User: How can a small helical protein grip a surface where oily side chains lie among charged ones, given that burying a charge without a partner is costly? The target is DNA-directed RNA polymerase subunit Rpo4 from Thermoprotei, and the binder is a 91-residue minibinder.

Target sequence: MSTELDAEILEEKHIPNPIAKELLEKVVRVLEISGYTPTMLIHKTLDYLRKYSKMSSDRANALDRELQAFNLKPETRIMIINICPETLDELRTLLVLEERIIETEEAEKILDIAKKYCFE

Starting binder: GSERSSLEAFFENLAQVLIYLIVIIARELKSEDPDIELLKRLFEYFEDGPDLFLELAKYFRKGPKSAIEVLSKATSLKEEFEELVEEKKKK

Structure prediction before any mutation:
Amino acid sequence: MSTELDAEILEEKHIPNPIAKELLEKVVRVLEISGYTPTMLIHKTLDYLRKYSKMSSDRANALDRELQAFNLKPETRIMIINICPETLDELRTLLVLEERIIETEEAEKILDIAKKYCFE
Amino acid sequence: GSERSSLEAFFENLAQVLIYLIVIIARELKSEDPDIELLKRLFEYFEDGPDLFLELAKYFRKGPKSAIEVLSKATSLKEEFEELVEEKKKK
């Protein structure tokens, strides 16, 4: 009866692109070793993740943990990790997902942390 | 096996992340001074775009109307952005 839908699973699996890339690469290796050819969707998705992943999985996890200190929603943290905002204005565009006002001083701290993991 | 079940959840979550991107793009396009360079970067995430989004839409089976609306919205937003860029070139 309730096995057709699990909205909790969807909400709990907010996965930033760098982490998704690592997971999908592992899946592809297992499939190829087992003699299977990855589907077109898997191939296209991996190409996408390789092009748009901005950091290693380890750095993405570390950035996510630091962003949690600012009480940011999971979707906001994911978008910061995926996009790597370069300016305060870019960050504020992503912060629209928070649906609340984040003070400039706090936003500047968030931006500094994001730039550290994204560009250094 | 469990890799295949995790794979379905993976694609559903990836599709959800792309929906958040659509929300951000729509909000920026409606702002008083849209950031063209940011919008170019955000749309690059759709650059391999329509084929991938159409295939990901299959994983919106629990909300197929919402997925179709999102894909239609992404197309409309891209057209709106291209018009904005063209109007700025005329000036």

Advisor: The site is mostly helical, with a few loop residues, and its chemistry can be explored one mutant at a time. All structures and effects here are computer predictions, and none has been confirmed by experiment. Each mutant is compared with the parent sequence, meaning the best design so far.

User: What does L21F+I24D do?

Advisor: The predicted effect is negative, with no reliable pose. In the parent sequence, both helix 1 residues touch target Met79, and Ile24 also reaches target Leu94 and Leu97. Aspartate probably suits this oily patch poorly, though the bulkier phenylalanine may contribute.

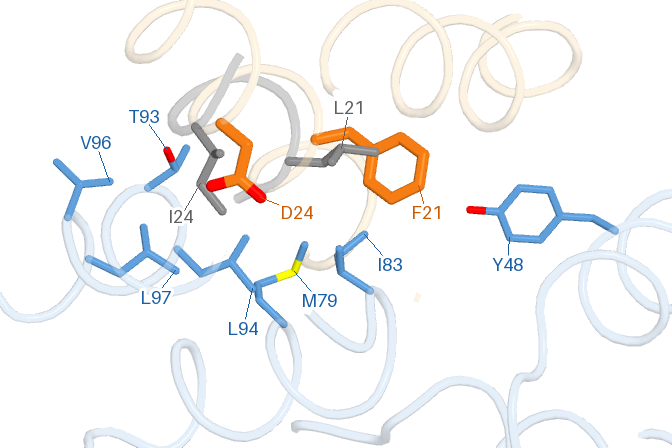
I24D and L21F are laid onto the parent pose near target Met79, Leu94 and Leu97, with old side chains gray, new ones orange and target residues blue. Here and below, any dashes link polar atoms that lie close in one sampled model; a bond that most other predictions lack is treated as absent in the text.

User: And Y20K+R41N+Y45L+K62W?

Advisor: This has a strongly negative predicted effect, and its placement is uncertain. It removes binder Tyr20, which hydrogen-bonds to target His14, and binder Arg41, which forms salt bridges with target Glu86 and Glu90. Binder Tyr45, lying against target Tyr52, Asn82 and Ile83, goes too. Any of these losses could matter.

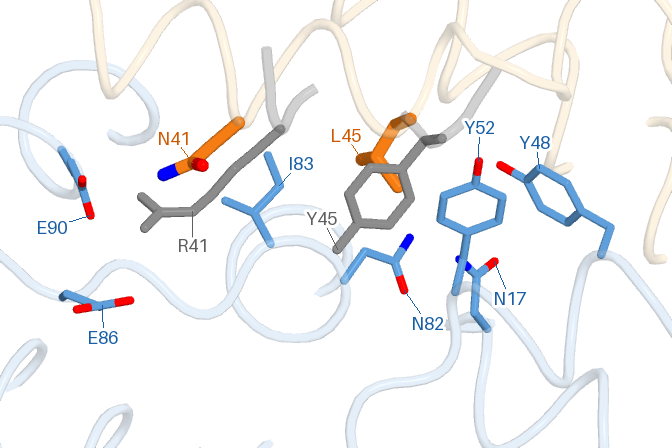
Y45L and R41N are shown with target Tyr52, Asn82, Ile83, Glu86 and Glu90.

User: What about V17H+L21M+I24D+L56S?

Advisor: The prediction is strongly negative, without a dependable pose. Aspartate again replaces the binder's hydrophobic Ile24, while serine replaces a helix 3 leucine that rests on target Leu41. Loss of nonpolar surface is a plausible cause.

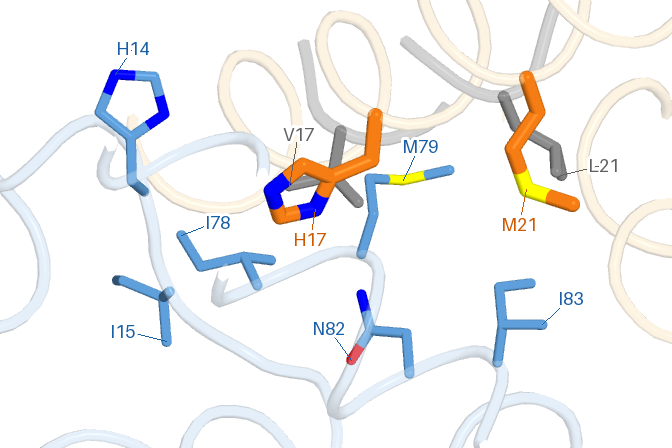
V17H and L21M appear near target Ile78, Met79 and Asn82.

User: How does L18I+K30E+E55D+K62E fare?

Advisor: Its predicted effect is large and negative, and no trustworthy complex emerges. Of these binder residues, only Glu55 has a steady contact, a salt bridge to target Lys44. Aspartate keeps that charge, so the contacts leave the size of the drop unexplained.

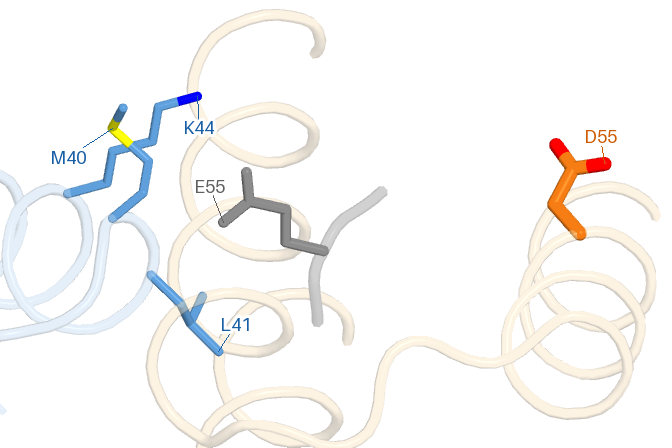
E55D is laid onto the parent pose beside target Leu41 and Lys44.

User: What happens with L38F+L42F+Y45L+K62R?

Advisor: The predicted effect is strongly negative, leaving the pose unresolved. On binder helix 2, Leu38 meets target Glu90 and Thr93, while Leu42 and Tyr45 meet target Ile83. Reshaping these neighbors together may spoil the fit, but no single change can be blamed.

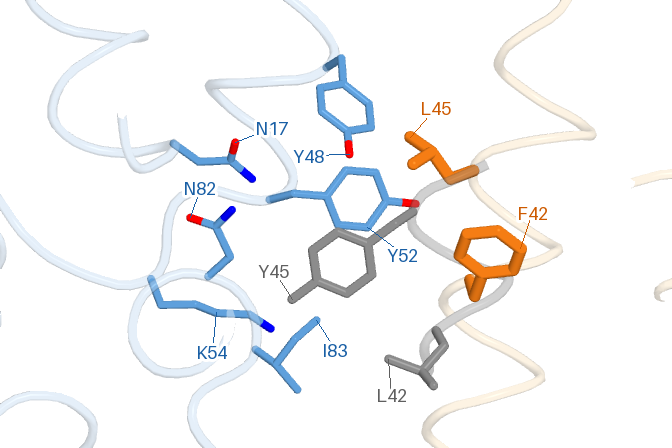
Y45L and L42F are overlaid on the parent pose near target Tyr52, Asn82 and Ile83.

User: And F10L+L21W+V23W+R61E?

Advisor: A negative effect is predicted, with no convincing placement. Binder Phe10 gives up the ring that lies against target Thr45 and Leu49. Tryptophan might also crowd helix 1, particularly where binder Leu21 meets target Met79.

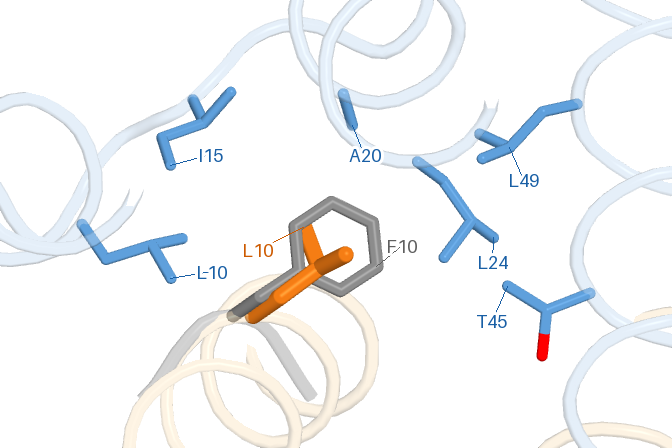
F10L is shown among target Ala20, Leu24, Thr45 and Leu49.

User: What does F11K+N13D+L14V+Y20S give?

Advisor: It gives a strongly negative predicted effect and an unreliable pose. Binder Asn13 normally hydrogen-bonds to the backbone of target Lys13. Binder Tyr20 spans target His14, Glu75, Met79 and Leu97, a reach serine cannot match, which makes that change a reasonable suspect.

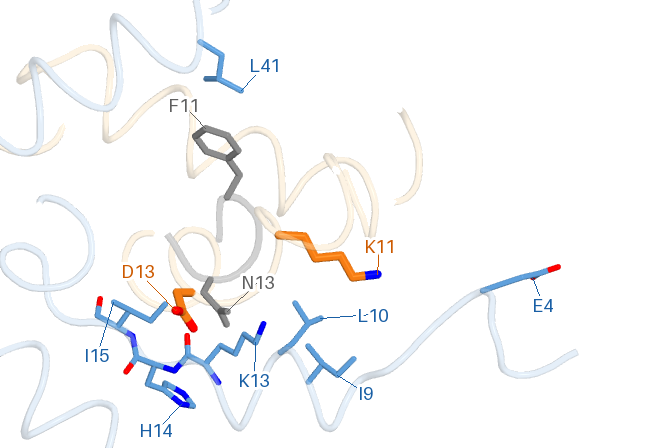
N13D and F11K are placed on the parent pose near target Lys13, His14 and Leu41.

User: How about A9E+F10L+F11K+R27Y?

Advisor: Here the predicted effect is sharply negative, and the binder finds no settled position. Adjacent aromatic rings leave helix 1 as charges arrive, and binder Arg27, which touches target Val96, is replaced. These possible causes cannot be separated.

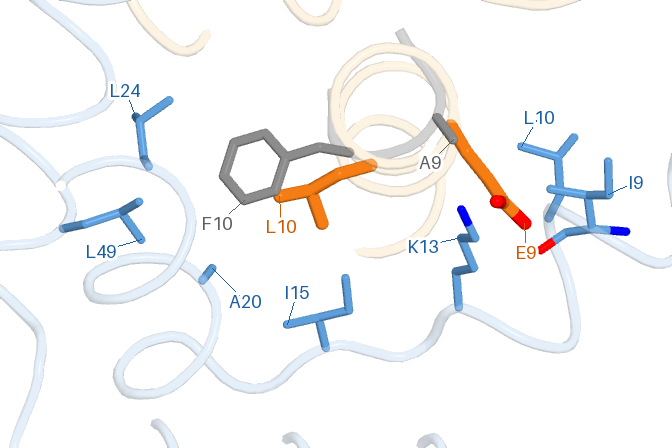
F10L and A9E are laid onto the parent pose near target Ile9, Leu24 and Leu49.

User: What is the effect of R27E+L38F?

Advisor: The predicted effect is strongly positive, and this mutant becomes the parent sequence. Binder Phe38 keeps the leucine's contacts with target Glu90 and Thr93 and extends to target Ile83, perhaps filling the space better. Binder Glu27 still touches target Val96, and binder Arg41 now also rests against target Glu86. Credit belongs to the pair, especially since L38F fares badly in other company.

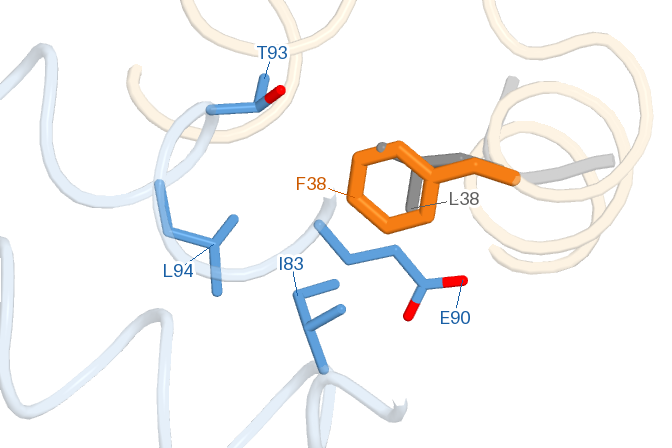
L38F is shown with target Ile83, Glu90, Thr93 and Leu94.

User: And F10V+F11K+V17S+K58R?

Advisor: The predicted effect is essentially neutral, so the parent sequence stays. In that parent, binder Phe10 contacts target Ala20, Leu24, Thr45 and Leu49, whereas valine reaches target Ala20 and Leu23. Binder Lys11 keeps the phenylalanine's contact with target Leu41, probably through its carbon chain, but loses target Thr45. Neither ring appears essential in this background.

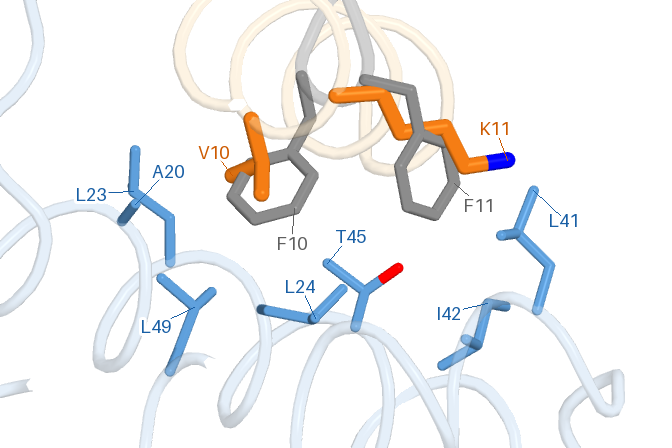
F10V and F11K appear with target Ala20, Leu23, Leu41 and Thr45.

User: What about V17T+Y45M+E55S+F60V?

Advisor: A positive effect is predicted, and all these changes pass into the new parent sequence. Binder Met45 keeps the tyrosine's contact with target Tyr52, gives up target Ile83, and lies against target Asn82 instead of hydrogen-bonding to its backbone. Its own backbone bonds to target Tyr48. Binder Thr17 and Ser55 only graze the target, and Val60 makes no lasting contact. Elsewhere, binder Ser6 gains a hydrogen bond to target Glu11, and binder Tyr20 reaches target Ile78. Methionine's flexibility may help the helices settle, but its share is unknown.

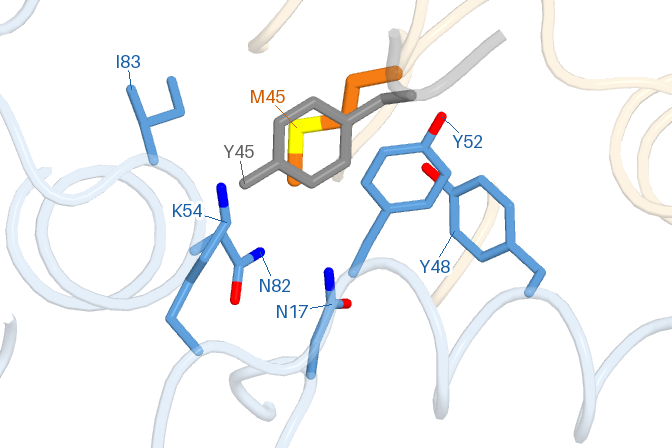
Y45M is shown beside target Tyr48, Tyr52, Asn82 and Ile83.

User: How does F11D+E27D+D35G+L54M do?

Advisor: The predicted effect is strongly negative, with no credible pose. Short, charged aspartates replace binder Phe11, against target Leu41 and Thr45, and binder Glu27, against target Thr93 and Val96. Both offer less packing surface and favor helices less. Removing binder Asp35 should ease repulsion from target Glu90, but any benefit is hidden.

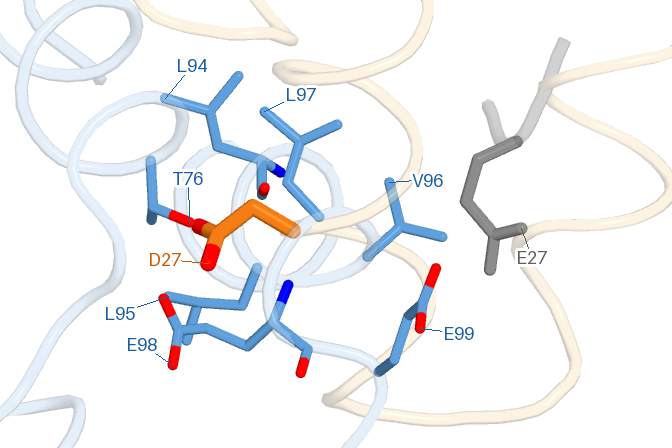
E27D is overlaid on the parent pose near target Leu94, Val96 and Leu97.

User: And N13S+V23A?

Advisor: The prediction is neutral, and neither change is kept. At binder position 13, the hydrogen bond moves from the backbone of target Glu12 to that of Lys13. Binder Ala23 loses the valine's contact with target Leu97, while binder Ser55 gains a bond to target Lys44. Gains and losses may cancel.

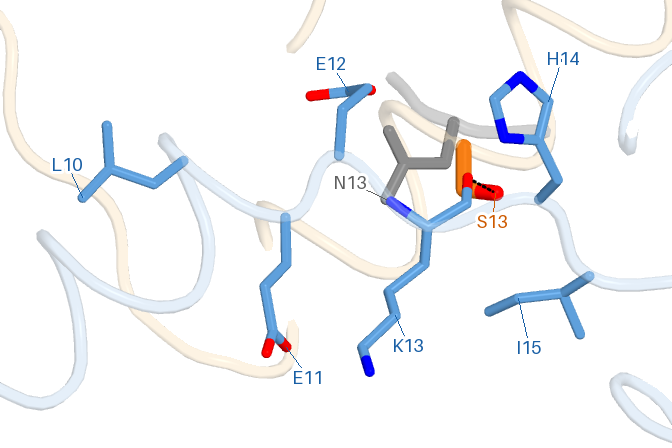
N13S is shown beside target Glu12, Lys13 and Ile15.

User: What about N13S+K88Q?

Advisor: The predicted effect is again negligible, leaving the parent sequence in place. Binder Ser13 bonds to the backbone of target Lys13 and Ile15, while binder position 88 has no steady contact. Serine thus seems an adequate substitute for asparagine.

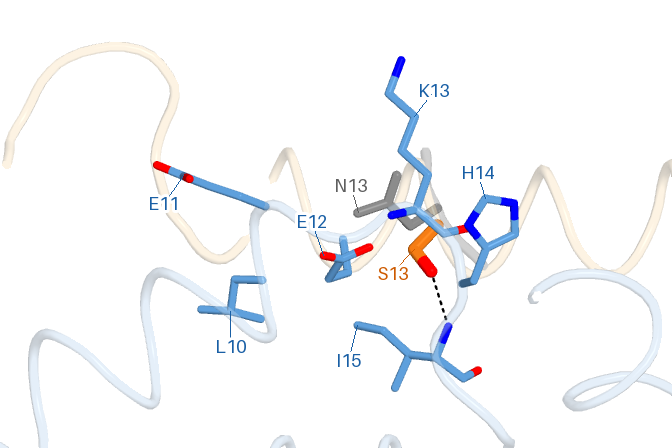
N13S appears along the target stretch from Leu10 to Ile15.

User: What does I24E+E28K+F38M+D48S do?

Advisor: Its predicted effect is strongly negative, and the pose is unreliable. Binder position 24 again brings a charge toward target Met79 and Leu94. Also replaced are binder Phe38, binder Glu28, which hydrogen-bonds to target Thr93, and the loop residue Asp48, which pairs with target Lys51 and bonds to target Tyr52. The damage may be shared.

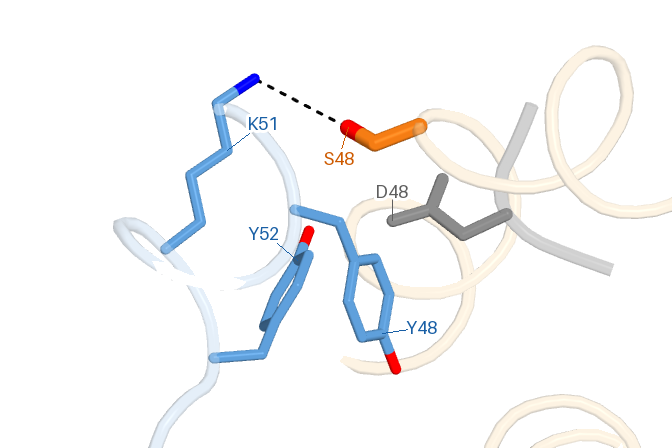
D48S is shown with target Tyr48, Lys51 and Tyr52.

User: And L7E+E28D+L42S+D51E?

Advisor: The predicted effect is negative. Binder Ser42 loses the leucine's contact with target Ile83, Asp28 falls short of hydrogen-bonding to target Thr93, and Glu7 loses the leucine's light contacts. Binder Tyr20 also drops its bond to target His14. A new salt bridge from binder Glu51 to target Lys44 apparently cannot compensate.

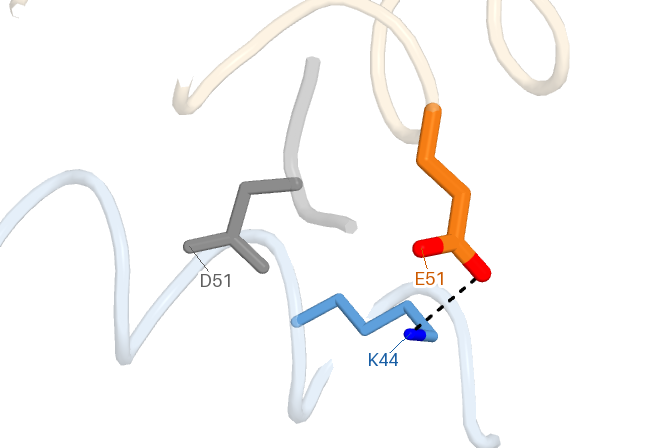
D51E is shown beside target Lys44, with the parent binder laid onto the mutant's pose.

User: How about L7K+F11I+I24S+D48N?

Advisor: A large negative effect is predicted. Binder Ser24 only brushes target Met79 and Leu94, and binder Ile11 loses the ring's contacts with target Leu41 and Thr45. Binder Asn48 hydrogen-bonds to target Lys51 and Tyr52 but cannot form a salt bridge. The Tyr20 bond to target His14 disappears too. Weaker packing and lost charge pairing probably both count.

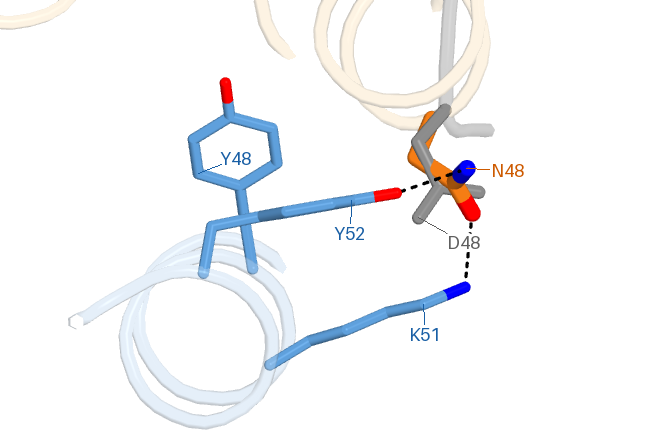
D48N appears with target Tyr48, Lys51 and Tyr52.

User: Which design comes out best, and what does this target want?

Advisor: The best carries R27E+L38F plus V17T+Y45M+E55S+F60V. Its modelled interface is confident, and the predicted effect relative to the start is strongly positive.

Final binder: GSERSSLEAFFENLAQTLIYLIVIIAEELKSEDPDIEFLKRLFEMFEDGPDLFLSLAKYVRKGPKSAIEVLSKATSLKEEFEELVEEKKKK

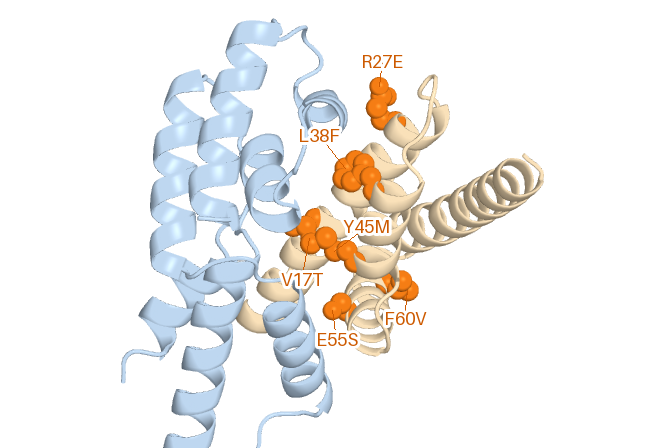
The whole final complex has the target in pale blue, the binder in pale orange and side chains that differ from the start as orange spheres.

The predictions favor a hydrophobic center, with binder Tyr20, Leu21 and Ile24 covering target Met79, Leu94 and Leu97, and the tyrosine hydrogen-bonding to target His14. On helix 2, they favor Phe38 near target Thr93, together with Glu27 on helix 1, a nonpolar Leu42 on target Ile83, and Met45 against target Tyr52.

Around that center, the favored design matches polar partners: binder Arg41 with target Glu86 and Glu90, binder Asp48 with target Lys51, and binder Glu28 with target Thr93. Binder position 13 accepts asparagine or serine, and positions 10 and 11 show some tolerance.

The predictions argue most consistently against acidic or small polar residues at binder position 24. They also discourage removing Tyr20, shortening Glu27 or Glu28, and making Leu42 polar. Because these changes come in groups, each single-position preference remains an inference.